# Mutating a minibinder against an archaeal THUMP domain-containing protein

A tryptophan on a target helix is the landmark of this site, with a second tryptophan one turn away and several acidic side chains nearby. The target is a THUMP domain-containing protein from unclassified Theionarchaea, possibly one domain of it, and the binder is a 63-residue helical miniprotein. All structures and rankings here are model predictions, and none comes from an experiment.

Target sequence: MFYLVTTPVNRQYDGMWEIQWAVENCKVIKTRYKGLFLIEADEEALQKIKDYETTAIYRVIPLDAVVSAQLPDITKETITIAQKKLKKGESFAVRCKRRGFSVSSKEIEQKIGAQIVETFKNPVNLDNPDKVVLIEIIDKKAGISILKKDGIVKKEVIEL

Starting binder: NKEFRREVKIRMVFLRRDFWSKVAEIAAESGGSEDFKNSPEFKALKKEFKKEHKALKELLKSQ

The predicted pose of the binder on its target:
Amino acid sequence: MFYLVTTPVNRQYDGMWEIQWAVENCKVIKTRYKGLFLIEADEEALQKIKDYETTAIYRVIPLDAVVSAQLPDITKETITIAQKKLKKGESFAVRCKRRGFSVSSKEIEQKIGAQIVETFKNPVNLDNPDKVVLIEIIDKKAGISILKKDGIVKKEVIEL
Amino acid sequence: NKEFRREVKIRMVFLRRDFWSKVAEIAAESGGSEDFKNSPEFKALKKEFKKEHKALKELLKSQ
């Protein structure tokens, strides 16, 4: 299972090391962006990171899938995930963050949101959704998650 | 005591940095092979780090 991890730009190695101590046998996957990396680990990793005393971790985001950063691929995979994770009547919002050159984040949000409404009939609530459809674009790849409110681990960063 | 907890957390950062610096030295001596993880030197280093790390964790819990 993949997770996206954010740190201060000047402390990414502290964050990588803290995660490696929290999660045995995780694989760290660097990106070209400072303060941003992926890990590959089991399902227990999120709780282990939450319980560990970190100093250099902002967020840990579980990814339901990683696909090519092309709108058709993102759309298809998001619908597949929503079929499993978006319950009847739950409100949602699509939120996209982009790093690198790619399709507009607003275009992705609008098109994916429309496809979910068309396919599943779930209501949209941009301000306070029951579920967030999170799309994280890193160059040519897109991480896709459908998360309840507390699905992202947020941690305190300690200034040295 | 917020200042005490901050000091302990900072000590943990430098303990981790020191450990990984020493691991990098051992790994370089092995020519990049993962076999260094079976060496007595690595195992001793890891054991000492775990001991020190546990002691710092206990200090955080006692507050």

The binder initially meets the target through helices 1 and 3. Helix 1 runs from the target's C-terminal loop (I158 to L160), past its E53 and T55, to its tryptophans W17 and W21. Helix 3 lies against target W21, Y52 and E53. Each round mutates the current lead, initially the starting binder, and is compared with it.

## Round 1: V13Q

V13Q ranks lower and is dropped. The binder's V13, in helix 1, rests against target T55 and L160, whereas the glutamine variant cannot be placed reliably on the target. A longer, polar side chain probably suits this spot less well than a compact hydrophobic one.

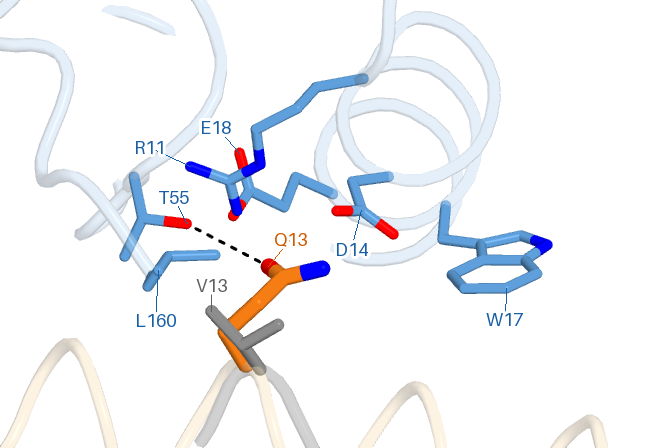
V13Q near target T55 and L160, with the old side chain in gray, the new one in orange and target residues in blue. In every panel, a dashed line is a polar contact in that particular model; the text follows the consensus of the predictions, so the two can differ.

## Round 2: K9L/W20M/A44K

K9L/W20M/A44K ranks higher and becomes the current lead. In helix 1, K9 forms a salt bridge with target E53 and touches target I158; leucine gives up the bridge and nestles against target T55 and I158. Binder M20 keeps the contact that tryptophan made with target W17, while position 44, in helix 3, stays clear of the target. Added hydrophobic packing is a plausible explanation, but no single mutation can be credited.

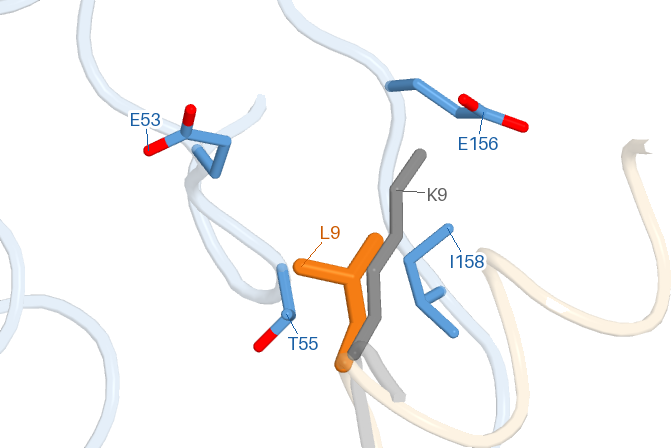
K9L beside target E53, T55 and I158.

## Round 3: R17K

With R17K the design ranks lower, so arginine stays. This helix 1 residue forms a salt bridge with target D14 despite lying near the positive target R11. The lysine variant yields no dependable model of the complex. Since the charge is unchanged, arginine's reach or broader hydrogen-bonding group may matter.

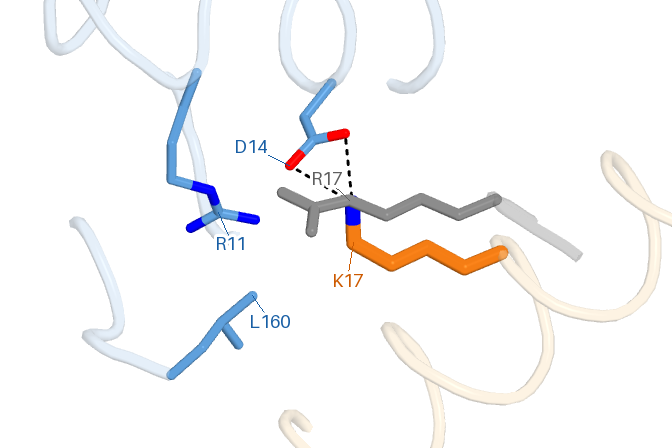
R17K near target R11 and D14.

## Round 4: L60V

L60V leaves the ranking about level and is not adopted. Both side chains, near the end of helix 3, lean on target E53, so this peripheral contact appears to tolerate a shorter residue.

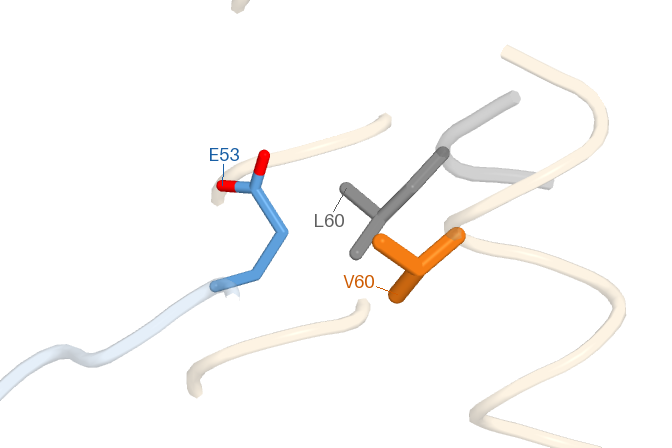
L60V next to target E53.

## Round 5: L9I

L9I ranks lower, and leucine is retained. The binder's L9 lies against target T55 and I158, but with isoleucine the binding arrangement becomes uncertain. The two are equally large and similarly hydrophobic, which points to shape: branching next to the backbone may fit poorly here or favor the helix less.

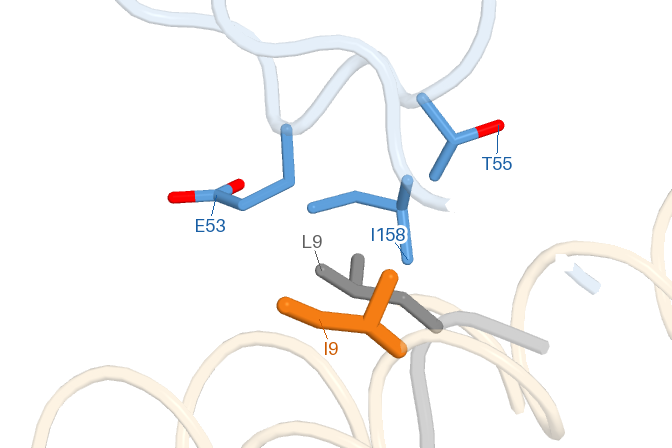
L9I with target E53, T55 and I158.

## Round 6: R16D

The R16D variant ranks higher and takes over as the current lead. In helix 1, R16 makes a salt bridge with target E18 and a hydrogen bond to target Y52. Aspartate loses both, instead lying against target W17 and hydrogen bonding to it. A short side chain able to accept a bond from the indole NH seems to suit this position better than a long, complementary charge.

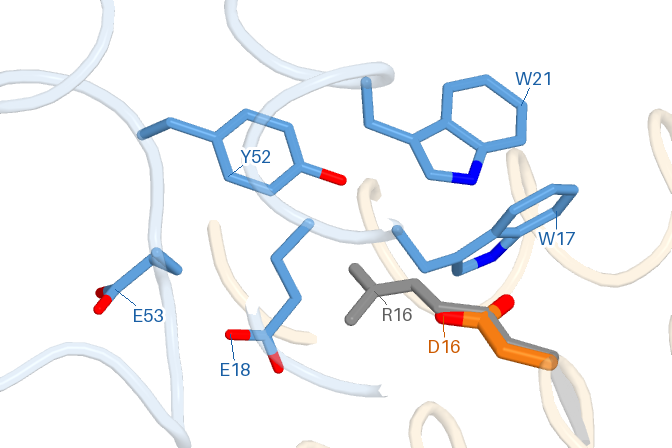
R16D among target W17, E18 and Y52.

## Round 7: S21P

S21P ranks higher and is carried forward. Neither residue at this helix 1 position holds a contact with the target, but the interface changes elsewhere. Binder M12 now reaches target E53, binder V23 reaches target W17, and binder D16 sits near the like-charged target E18. Binder I10 and H53 lose touch with target L160 and W21, respectively. Proline may bend the helix and reposition its neighbors, although the contacts do not establish this.

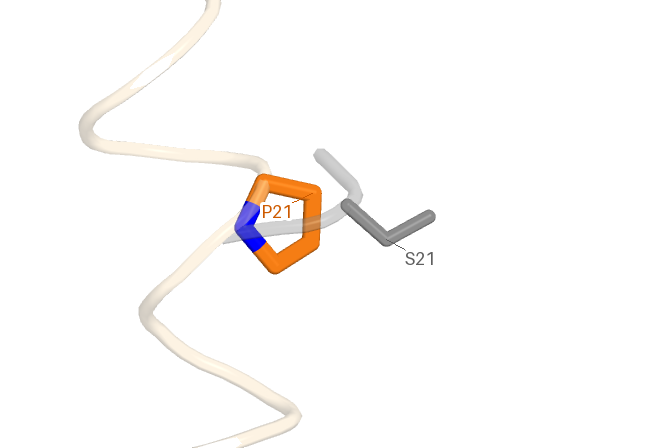
S21P, with no target residue close enough to be drawn.

## Round 8: D16E/M20K/K50E

D16E/M20K/K50E ranks far lower and is discarded. Binder E16 touches target W17 and E18, keeping the unfavorable charge pairing but losing the hydrogen bond to the tryptophan. Binder K20 stays on target W17 and adds a salt bridge with target D14. In helix 3, K50E removes a salt bridge with target E24 and only grazes target W21, which lysine lay against. Poorer contacts at both tryptophans may outweigh the new bridge, though the effects cannot be separated.

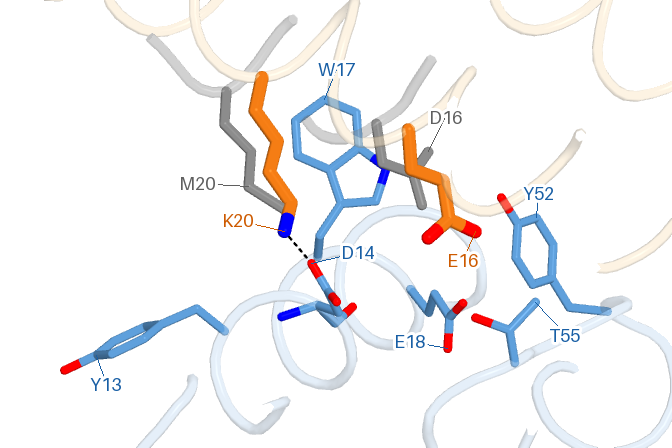
D16E and M20K around target D14, W17 and E18.

## Round 9: R6V/K46P/K50A

Combining R6V/K46P/K50A gives a design that ranks far lower, and the current lead stands. In helix 1, R6 hydrogen bonds to the backbone of target E159, while valine merely brushes target I158. In helix 3, K46 and K50 each lie along target W21 and pair with target E24; their replacements do neither, and proline may also distort the helix.

The binder settles differently, regaining its I10 and H53 contacts with target L160 and W21. Its R5 loses a salt bridge with target E156, its M12 leaves target E53, and its D16 moves away from target E18. Weakening both ends of the interface could explain the drop.

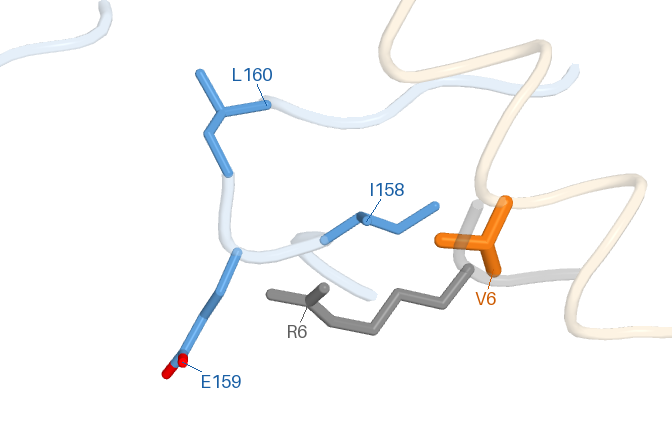
R6V beside target I158, E159 and L160.

## Round 10: V23F

V23F makes little difference to the ranking, so valine remains. In helix 1, V23 touches target W17, and phenylalanine spans target W17 and W21. There is room for a ring, but the extra contact brings no clear predicted benefit.

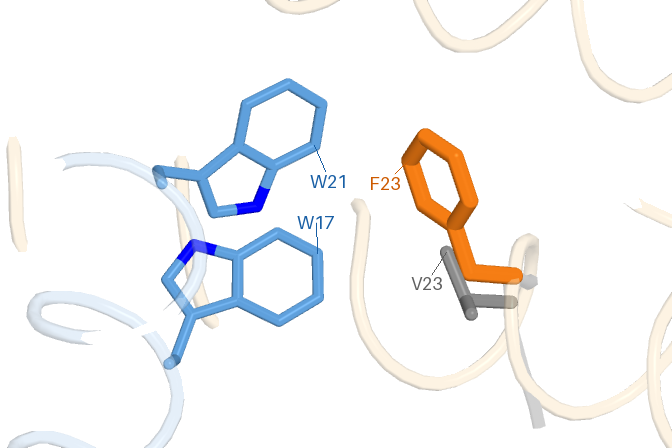
V23F with target W17 and W21.

## Round 11: K50Q

The ranking holds about steady with K50Q, which is not kept. Glutamine preserves the binder's contact with target W21 but lacks lysine's salt bridge to target E24. That bridge therefore looks dispensable, at least while binder K46 is present.

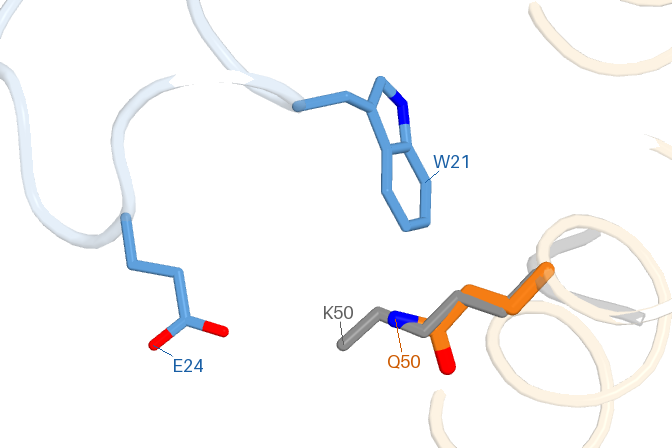
K50Q near target W21 and E24.

## Round 12: H53R

H53R ranks higher, giving a new current lead. The helix 3 histidine now only rests against target Y52. Arginine keeps that contact and adds hydrogen bonds to target Y52 and the backbone of target E53, although binder R5 loses its salt bridge with target E53. Arginine's length and hydrogen-bond donors probably help it grip this loop.

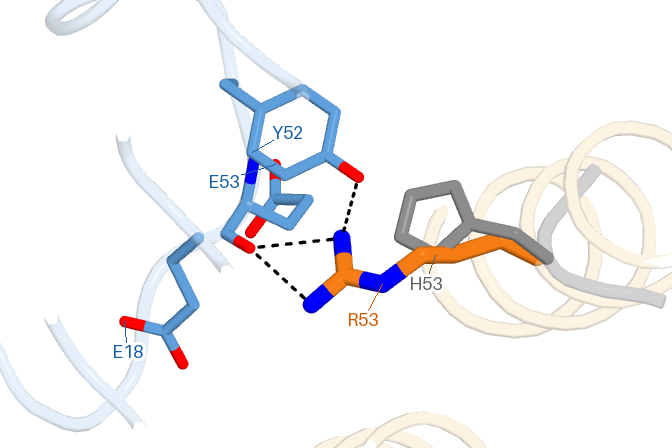
H53R beside target Y52 and E53.

## Round 13: L9Y

L9Y ranks about the same and is set aside. Tyrosine keeps leucine's contacts with target T55 and I158 and extends to target E53, while binder R5 loses its bridge to target E156. The tolerance of a larger residue supports the idea that isoleucine's difficulty is its branching.

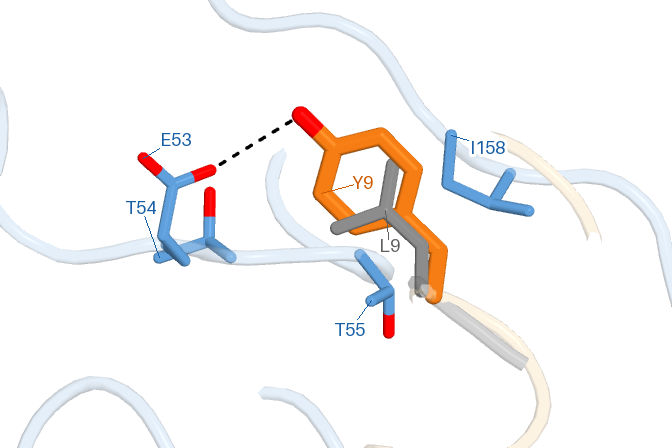
L9Y against target E53, T55 and I158.

## Round 14: R6I/K46M/R53G

The triple mutant R6I/K46M/R53G ranks far lower and is not retained. Binder I6 meets target I158 but gives up the hydrogen bond to the target E159 backbone. Binder M46 loses lysine's contacts with target W21 and E24. Glycine, which also tends to destabilize helices, removes binder R53's hold on target Y52 and E53 and only skims target W21.

The binder moves: its R5 and L9 reach target E53 while leaving target E156 and I158, respectively. Its M12 loses target E53, and its K57 hydrogen bonds to the target W21 backbone. The new contacts apparently cannot replace the old, though no one mutation can be blamed.

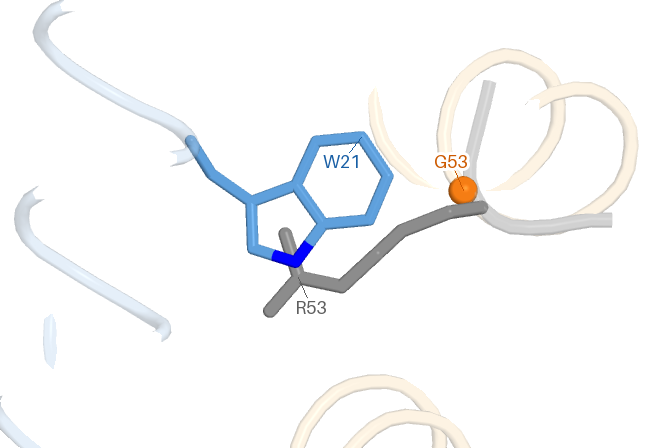
R53G near target W21, with the old binder laid onto the new pose.

## Round 15: F19Y

F19Y produces no clear change in rank, and phenylalanine stays. Either ring at this helix 1 position lies against target W17. The added hydroxyl gains no bond with the target, and a new contact between binder F42 and target W21 offers no evident advantage.

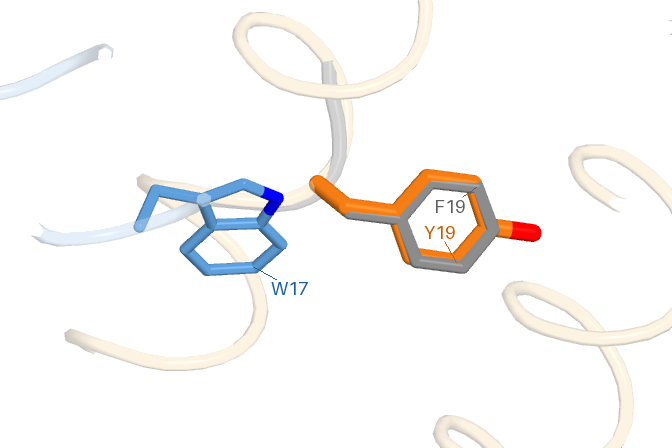
F19Y next to target W17.

## Round 16: R5M/R17K/K57E

R5M/R17K/K57E ranks far lower, leaving the current lead unchanged. In helix 1, methionine forfeits R5's salt bridge with target E156. In helix 3, K57 lies against target E53, whereas glutamate makes only glancing contact with target Y52. Binder K46 also loses its bridge to target E24.

Binder K17 does pair with target D14 here, so lysine can make that bridge, even though R17K ranks lower alone. Lost positive charge facing an acidic surface may add to the decline.

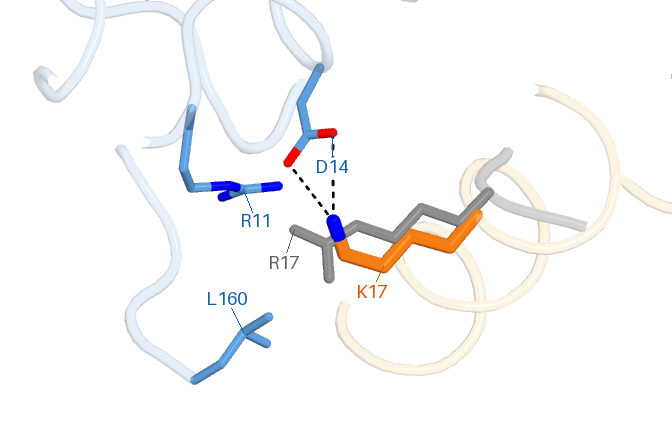
R17K with target R11 and D14.

## The resulting design

The best design is the round 12 lead, carrying K9L/R16D/W20M/S21P/A44K/H53R. It ranks far higher than the starting binder, and its interface is predicted with confidence.

Final binder: NKEFRREVLIRMVFLDRDFMPKVAEIAAESGGSEDFKNSPEFKKLKKEFKKERKALKELLKSQ

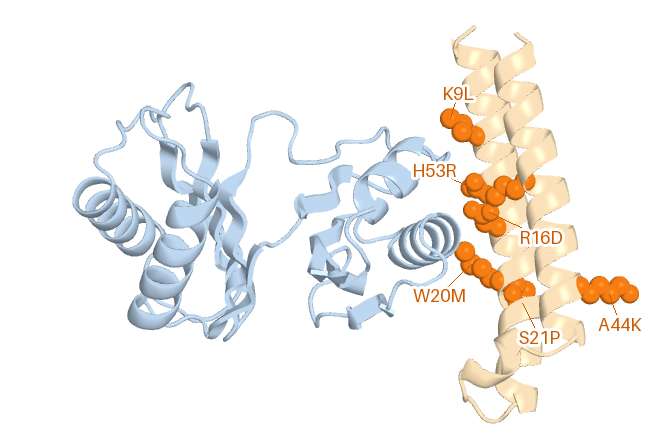
The whole final complex, with the target in pale blue, the binder in pale orange and side chains that differ from the start as orange spheres.

## What this target wants from a binder

The predictions favor surrounding target W17 with a short hydrogen-bond acceptor, binder D16, and hydrophobic side chains at binder positions 19, 20 and 23. Proline at binder position 21 appears to help indirectly. Target W21 is covered by binder F49 and the long side chains of K46 and K50, where glutamine can replace the latter.

At target T55, I158 and L160, the models favor valine at binder position 13 and leucine or tyrosine at 9. They prefer arginine at binder position 17, facing target D14, and at 53, bonding to the target's Y52 and E53 loop. Binder R5 and R6 secure the target's C-terminal loop, though their value is tested only in combinations.

The predictions argue against glutamine at binder position 13, isoleucine at 9 and lysine at 17. They also disfavor removing several positive side chains together, and combinations that put glutamate at binder position 50 or 57, near the target's own acids. Enlarging binder residues 9, 19 or 23 brings no clear gain in predicted binding.